Side-chain replacements in a minibinder against a Micromonospora partition protein

An isoleucine set in a loop, with a glutamine and a proline just after it, marks the site addressed here on a ParB/RepB/Spo0J family partition protein from Micromonospora. The binder is a helical protein of 79 residues. All structures and changes in binding are computational predictions, and none has been checked by measurement.

Target sequence: MPDSTESTDQYQPPLAAVAPMRSHAVPLSSVVTHPANPRKVLNDLGELETSIREVGVIQPPVVLPASRVAAAWPAHAEKLVNAEWVVLVGARRRTAAGNVYGDDPDATLDVLVREDAIADDPLAQLDVMTAENVARSPLSPVEEARAFAEQEAAGRT

Starting binder sequence: SKKKEKILREFREILEILLKKHKKFIEEDQQIHVVFHSMQIAYSKIQKSKSPKVIKKLSKIFKKLKKKFLKLVKEKKKQ

In the starting model, binder S38, I41 and K45 on helix 2 and I61 on helix 3 surround that isoleucine, target I58. Earlier on helix 2, the binder meets target M21, S23, P60, L112 and R114, while helix 3 also reaches target E54 and V55. Replacements always refer to the binder. Each variant is built on the current lead, initially the starting design, and compared with it.

In E16N+H37Y, binder E16 has no lasting target contact, while H37 rests against target S23 and P60. The variant ranks higher and becomes the current lead. N16 stays off the target. Y37 keeps both partners, adds contact with target D110, and forms hydrogen bonds to D110 and the target H24 backbone. The longer ring may suit this partly polar surface, although the pose moves and neither replacement is tested alone.

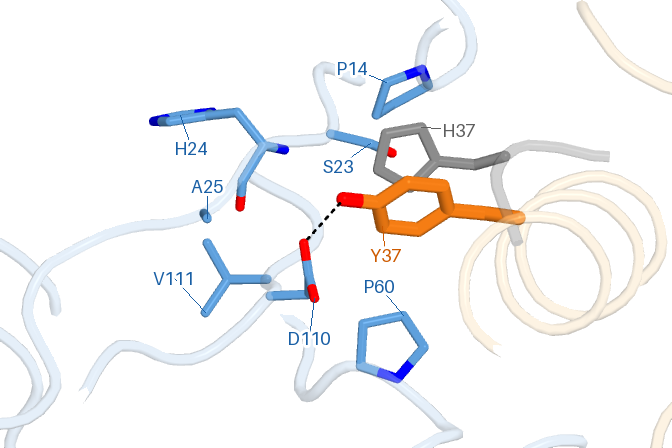
Binder H37Y near target S23, H24, P60 and D110, with the old side chain gray, the new one orange and target residues blue. Each close-up shows one of several predicted models, with close polar atoms joined by dashes; the description keeps to bonds found in a majority of the models.

Q40E+I61V alters a glutamine lying against target P14 and an isoleucine that grazes target V55 and I58. The rank is essentially unchanged. In a shifted pose, E40 meets target Y11 and V61 still brushes I58. Both contacts appear peripheral enough to tolerate these changes, and the current lead stands.

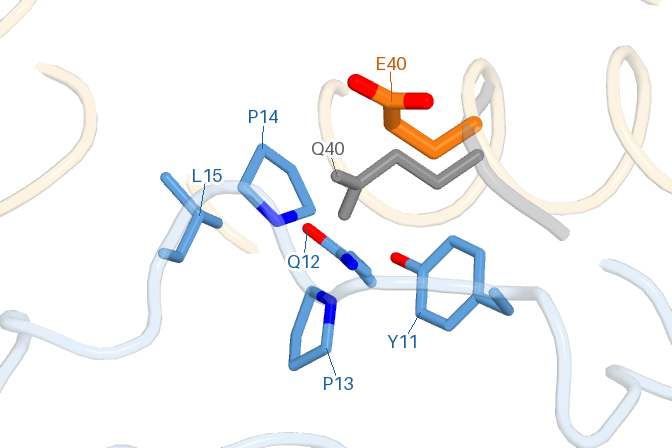
Binder Q40E beside target Y11 and P14.

R12K+I41V replaces an arginine that touches target D9 and hydrogen-bonds to the target T8 backbone, and an isoleucine seated on target I58, P60 and D110. The variant is equivalent by the score and is not kept. K12 leaves the target, and V41 loses P60 but holds I58 and D110. The arginine's contacts probably contribute little, and valine may preserve enough of the nonpolar fit.

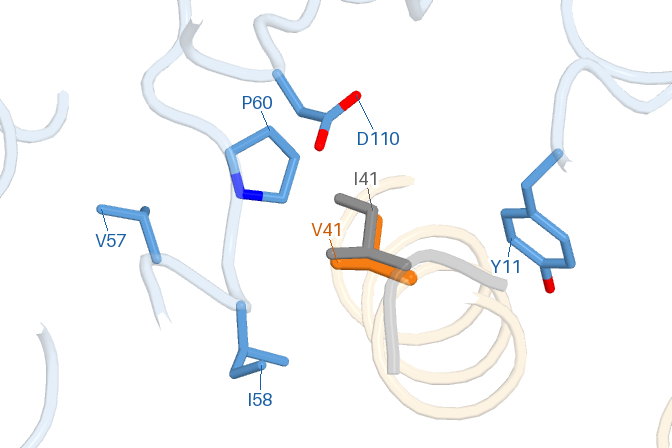
Binder I41V among target I58, P60 and D110.

Y37F+L72F removes the hydroxyl from the tyrosine that bonds to target H24 and D110, and enlarges a leucine with no regular target partner. The change is computed to be neutral, so Y37 stays. F37 lacks both hydrogen bonds but, as the binder shifts, lies on target S23, P60 and L112; F72 remains uninvolved. Ring packing seems able to stand in for the polar bonds.

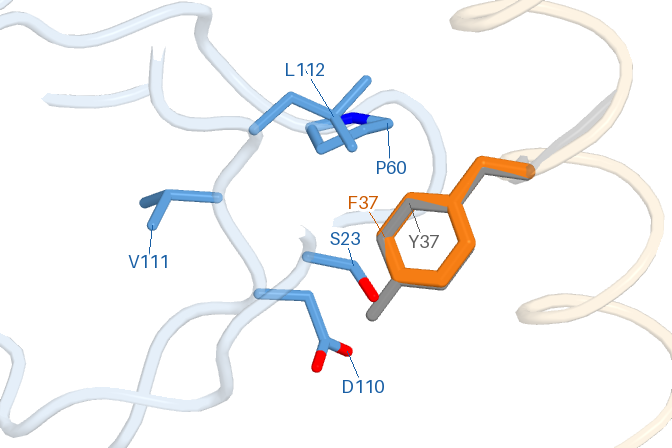
Binder Y37F near target S23, P60, D110 and L112, with the old binder superimposed on the new pose.

In E27A+K68R, the glutamate sits in the binder's first loop against target V18, and the lysine makes no consistent target contact. The variant ranks level with the current lead. A27 only skims target V18, A19 and P20, and R68 skims target Q59. The glutamate's charge appears dispensable beside this nonpolar stretch.

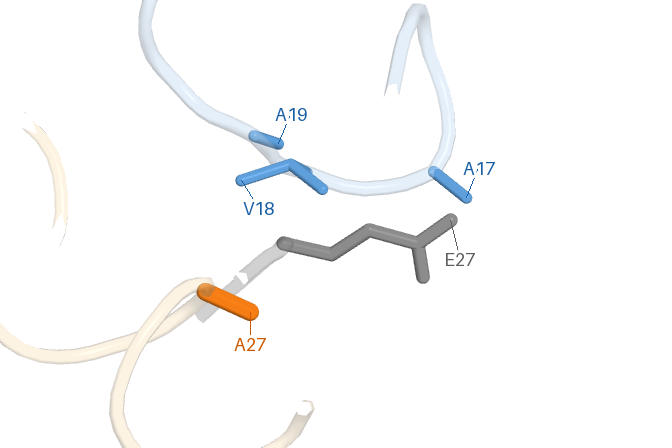
Binder E27A beside target A17, V18 and A19.

Q31F+S38Y puts aromatic rings in place of a glutamine with no stable target contact and a small serine against target I58. It is inferior by the score. F31 reaches target A131 and E132, while Y38 meets target V89, R93 and L112 and hydrogen-bonds to R93 and the P60 backbone. The pose changes, and binder E27, Q30 and H33 lose contacts with target V18, M21 and S23. The added bulk may lever the binder away from its earlier seat, at a cost the new contacts do not repay.

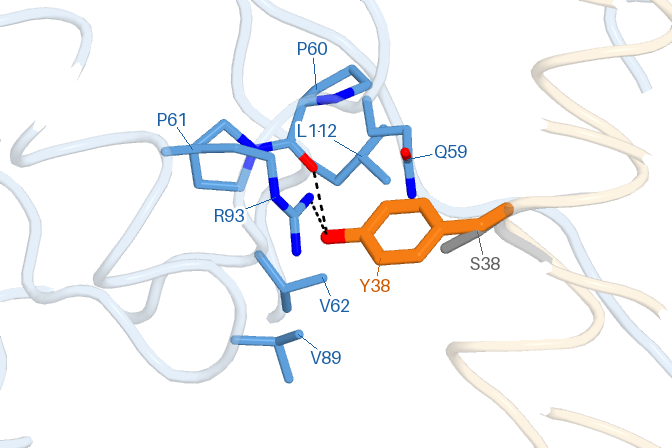
Binder S38Y near target P60, V89, R93 and L112, with the old binder superimposed on the new pose.

R12N+N16S shortens the arginine at target T8 and D9, along with an asparagine that does not engage the target. The rank holds steady, and the variant is set aside. N12 makes only glancing contact with target Q10 and Q12, and S16 makes none that lasts. This again suggests that the target's N-terminal end offers little anchorage.

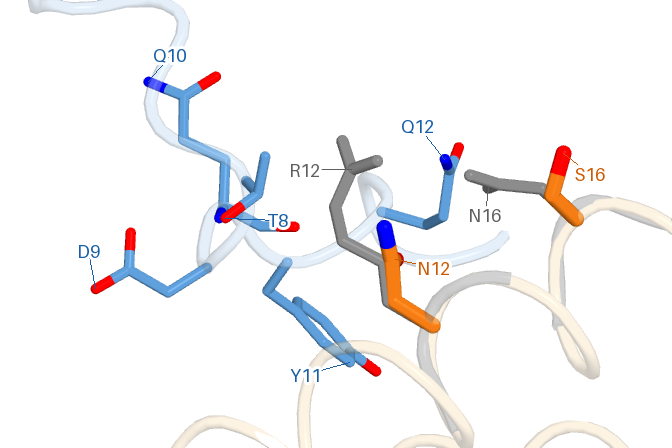
Binder R12N and N16S near target T8, D9, Q10 and Q12.

K45M+K60V exchanges two lysines for nonpolar residues; K45 lies along target V55 and I58, whereas K60 has no settled target partner. The variant ranks far lower. No reliable pose emerges, so new contacts cannot be assigned. Losing positive charge near target E54 and D110 could matter, as could placing valine, a poor helix former, in helix 3. The two explanations cannot be separated.

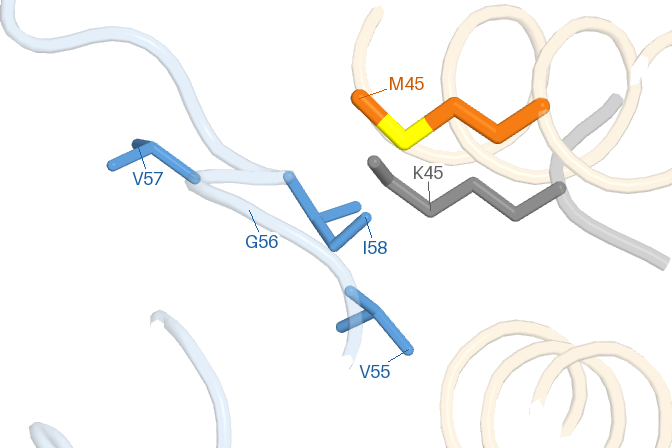
Binder K45M near target V55, G56, V57 and I58.

V34E+S44V affects a valine resting on target Q59 and P60 and a serine outside the interface. The pair is computed to be unfavorable. E34 gives up both partners for target L112, and V44 only grazes target Y11. A carboxylate is costly to bury against leucine and proline, which makes V34E the likelier cause, though it is not isolated.

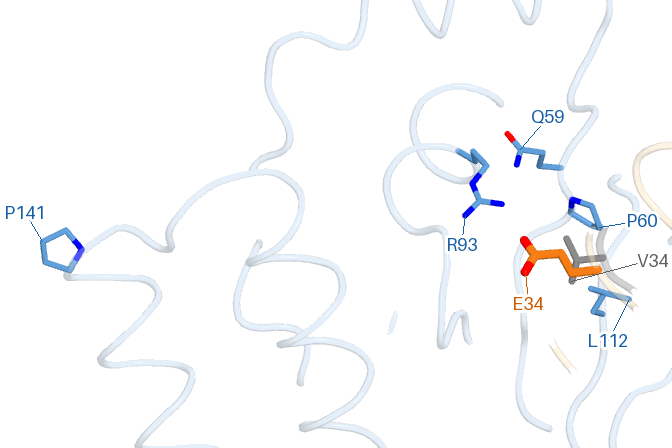
Binder V34E near target Q59, P60 and L112.

E27P+K68G returns to the loop glutamate at target V18 and the lysine that lacks a target partner. The variant is superior by the score, and both replacements enter the current lead. P27 lightly touches target A19, G68 has no regular contact, and binder H33 loses a hydrogen bond to target S23. These contacts do not explain the gain. Proline may stiffen the loop in a useful shape, which the alanine tried earlier would not do.

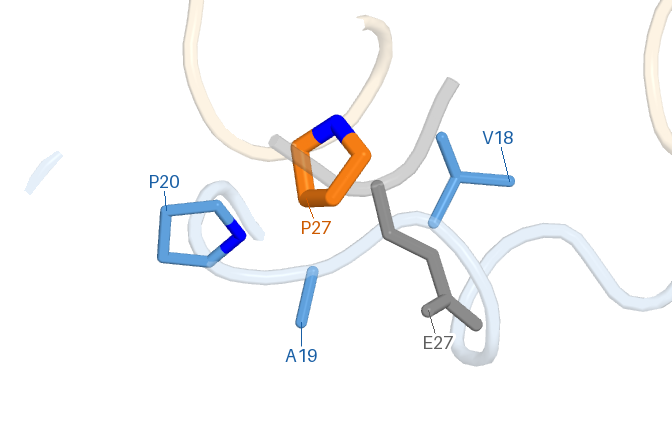
Binder E27P beside target V18, A19 and P20.

H33F+Y37H changes a histidine on target V18 and M21 and the tyrosine, which now lies on target L15, S23, P60 and L112. The result is comparable by the score and is not adopted. In an altered pose, F33 spreads over target L15, A19, M21 and L112, while H37 keeps L112 and hydrogen-bonds to S23. Broader packing at position 33 may offset reduced packing at 37.

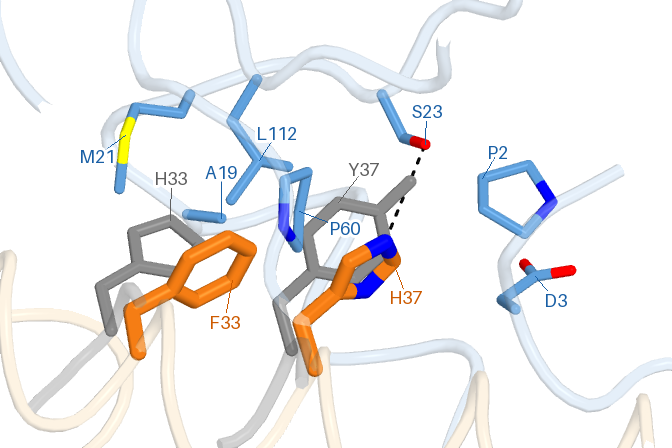
Binder H33F and Y37H near target A19, M21, S23, P60 and L112.

H33Y+K57I replaces the same histidine at target V18 and M21, plus a lysine that touches target V55 and forms a salt bridge with target E54. This is computed to be favorable, and the variant becomes the current lead. Y33 lies on target A19 and P20, and I57 on V55. As the pose adjusts, binder K53 takes over the salt bridge and binder V34 gains target M21. An aromatic ring against proline and isoleucine against valine are both plausible nonpolar matches, but the credit cannot be divided.

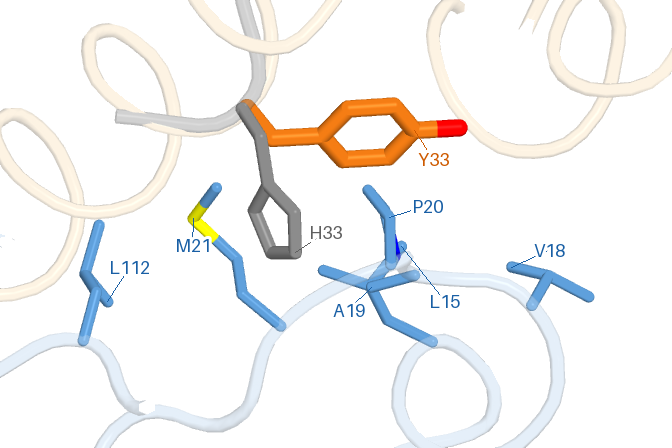
Binder H33Y near target V18, A19, P20 and M21.

In H22Y+P27Q, the histidine rests on target V18, and the loop proline now has no persistent target contact. The variant is greatly inferior by the score. Y22 loses V18, and Q27 just brushes target A17 and V18. The binder moves, with its Y33, V34 and Y37 losing target P20, M21 and A19, respectively, despite new contacts elsewhere. A looser loop or an ill-fitting ring at position 22 could each unsettle this end of the interface.

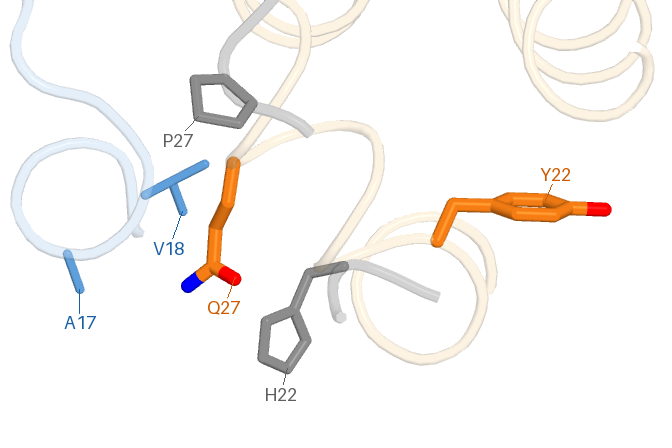
Binder H22Y and P27Q near target A17 and V18, with the old binder superimposed on the new pose.

L15I+I41V changes a helix 1 leucine with no steady target partner and the isoleucine on target I58, P60 and D110. It ranks lower. Binder I15 remains off the target, V41 loses P60, and binder V34 and Y37 lose target M21 and L15, respectively. Because I41V shed P60 earlier without evident penalty, L15I is the stronger suspect, perhaps by disturbing the packing between the binder's helices.

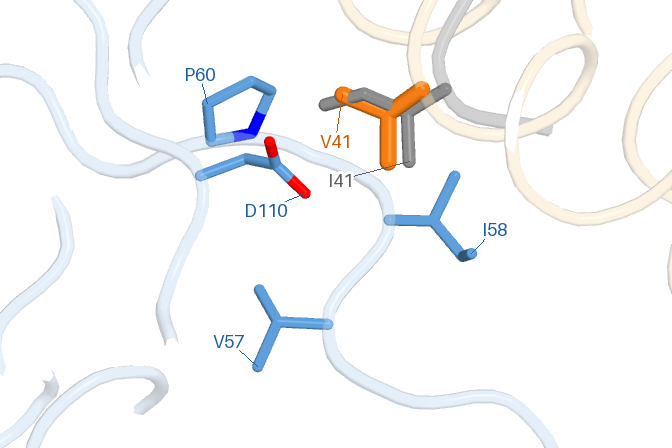
Binder I41V near target V57, I58, P60 and D110.

K6R+I41V pairs the same shortening at target I58, P60 and D110 with replacement of a lysine outside the interface. The effect is computed to be negligible, and the current lead is retained. R6 finds no partner, and V41 keeps all the isoleucine's partners. Valine thus appears tolerable here, which adds to the suspicion on L15I.

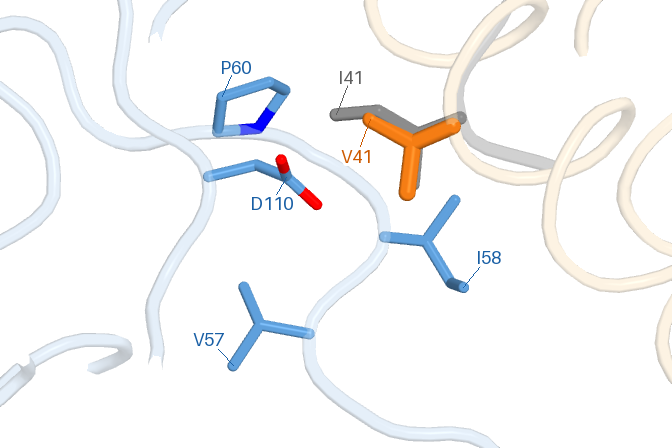
Binder I41V beside target I58, P60 and D110.

Y33F+K45R alters the tyrosine on target A19 and P20 and the lysine along target I58. The variant ranks about even and is not carried forward. F33 keeps the same contacts, suggesting that the hydroxyl is unnecessary. R45 retains I58 and adds a salt bridge to target D110 and hydrogen bonds to the target V55 and V57 backbone. The cost of removing water from these polar groups may cancel their benefit.

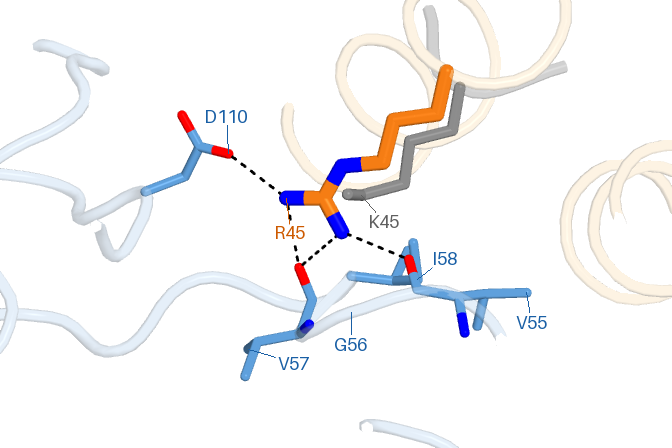
Binder K45R near target V55, V57, I58 and D110.

The best design overall carries E16N+E27P+H33Y+H37Y+K57I+K68G. It ranks far higher than the starting design, and its interface is predicted with confidence.

Final binder sequence: SKKKEKILREFREILNILLKKHKKFIPEDQQIYVVFYSMQIAYSKIQKSKSPKVIKILSKIFKKLKKGFLKLVKEKKKQ

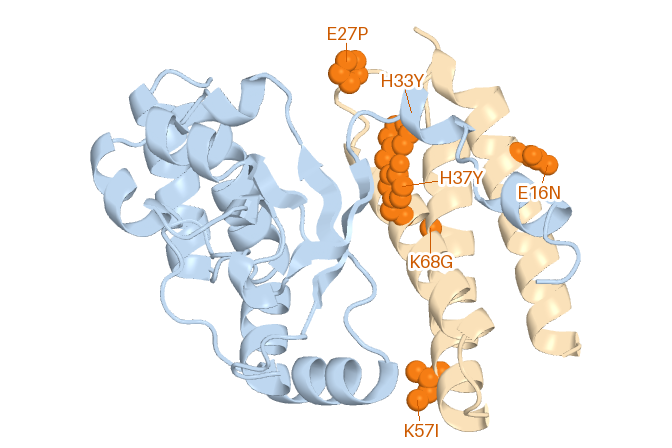
The whole final complex, with the target pale blue, the binder pale orange and side chains that differ from the start as orange spheres.

The predictions favor a largely nonpolar helix 2 face: an aromatic ring at binder position 33 against target A19 and P20, another at 37 between target L15, S23 and L112, valine at 34, and isoleucine or valine at 41 against target I58 and P60. They favor a long, positively charged side chain at 45. On helix 3, binder I57, L58 and I61 cover target V55 and I58, with binder K53 paired to target E54. On helix 1, binder L18, L19 and H22 meet target L15 and V18, and proline is preferred in the following loop at 27.

Since replacements were tested in pairs, the cautions also apply to pairs. The predictions disfavor bulky rings at binder 31 and 38, an acid at 34 with valine at 44, loss of the lysines at 45 and 60, H22Y+P27Q, and L15I+I41V. Extra hydrogen bonds or salt bridges do not reliably improve predicted binding at this site.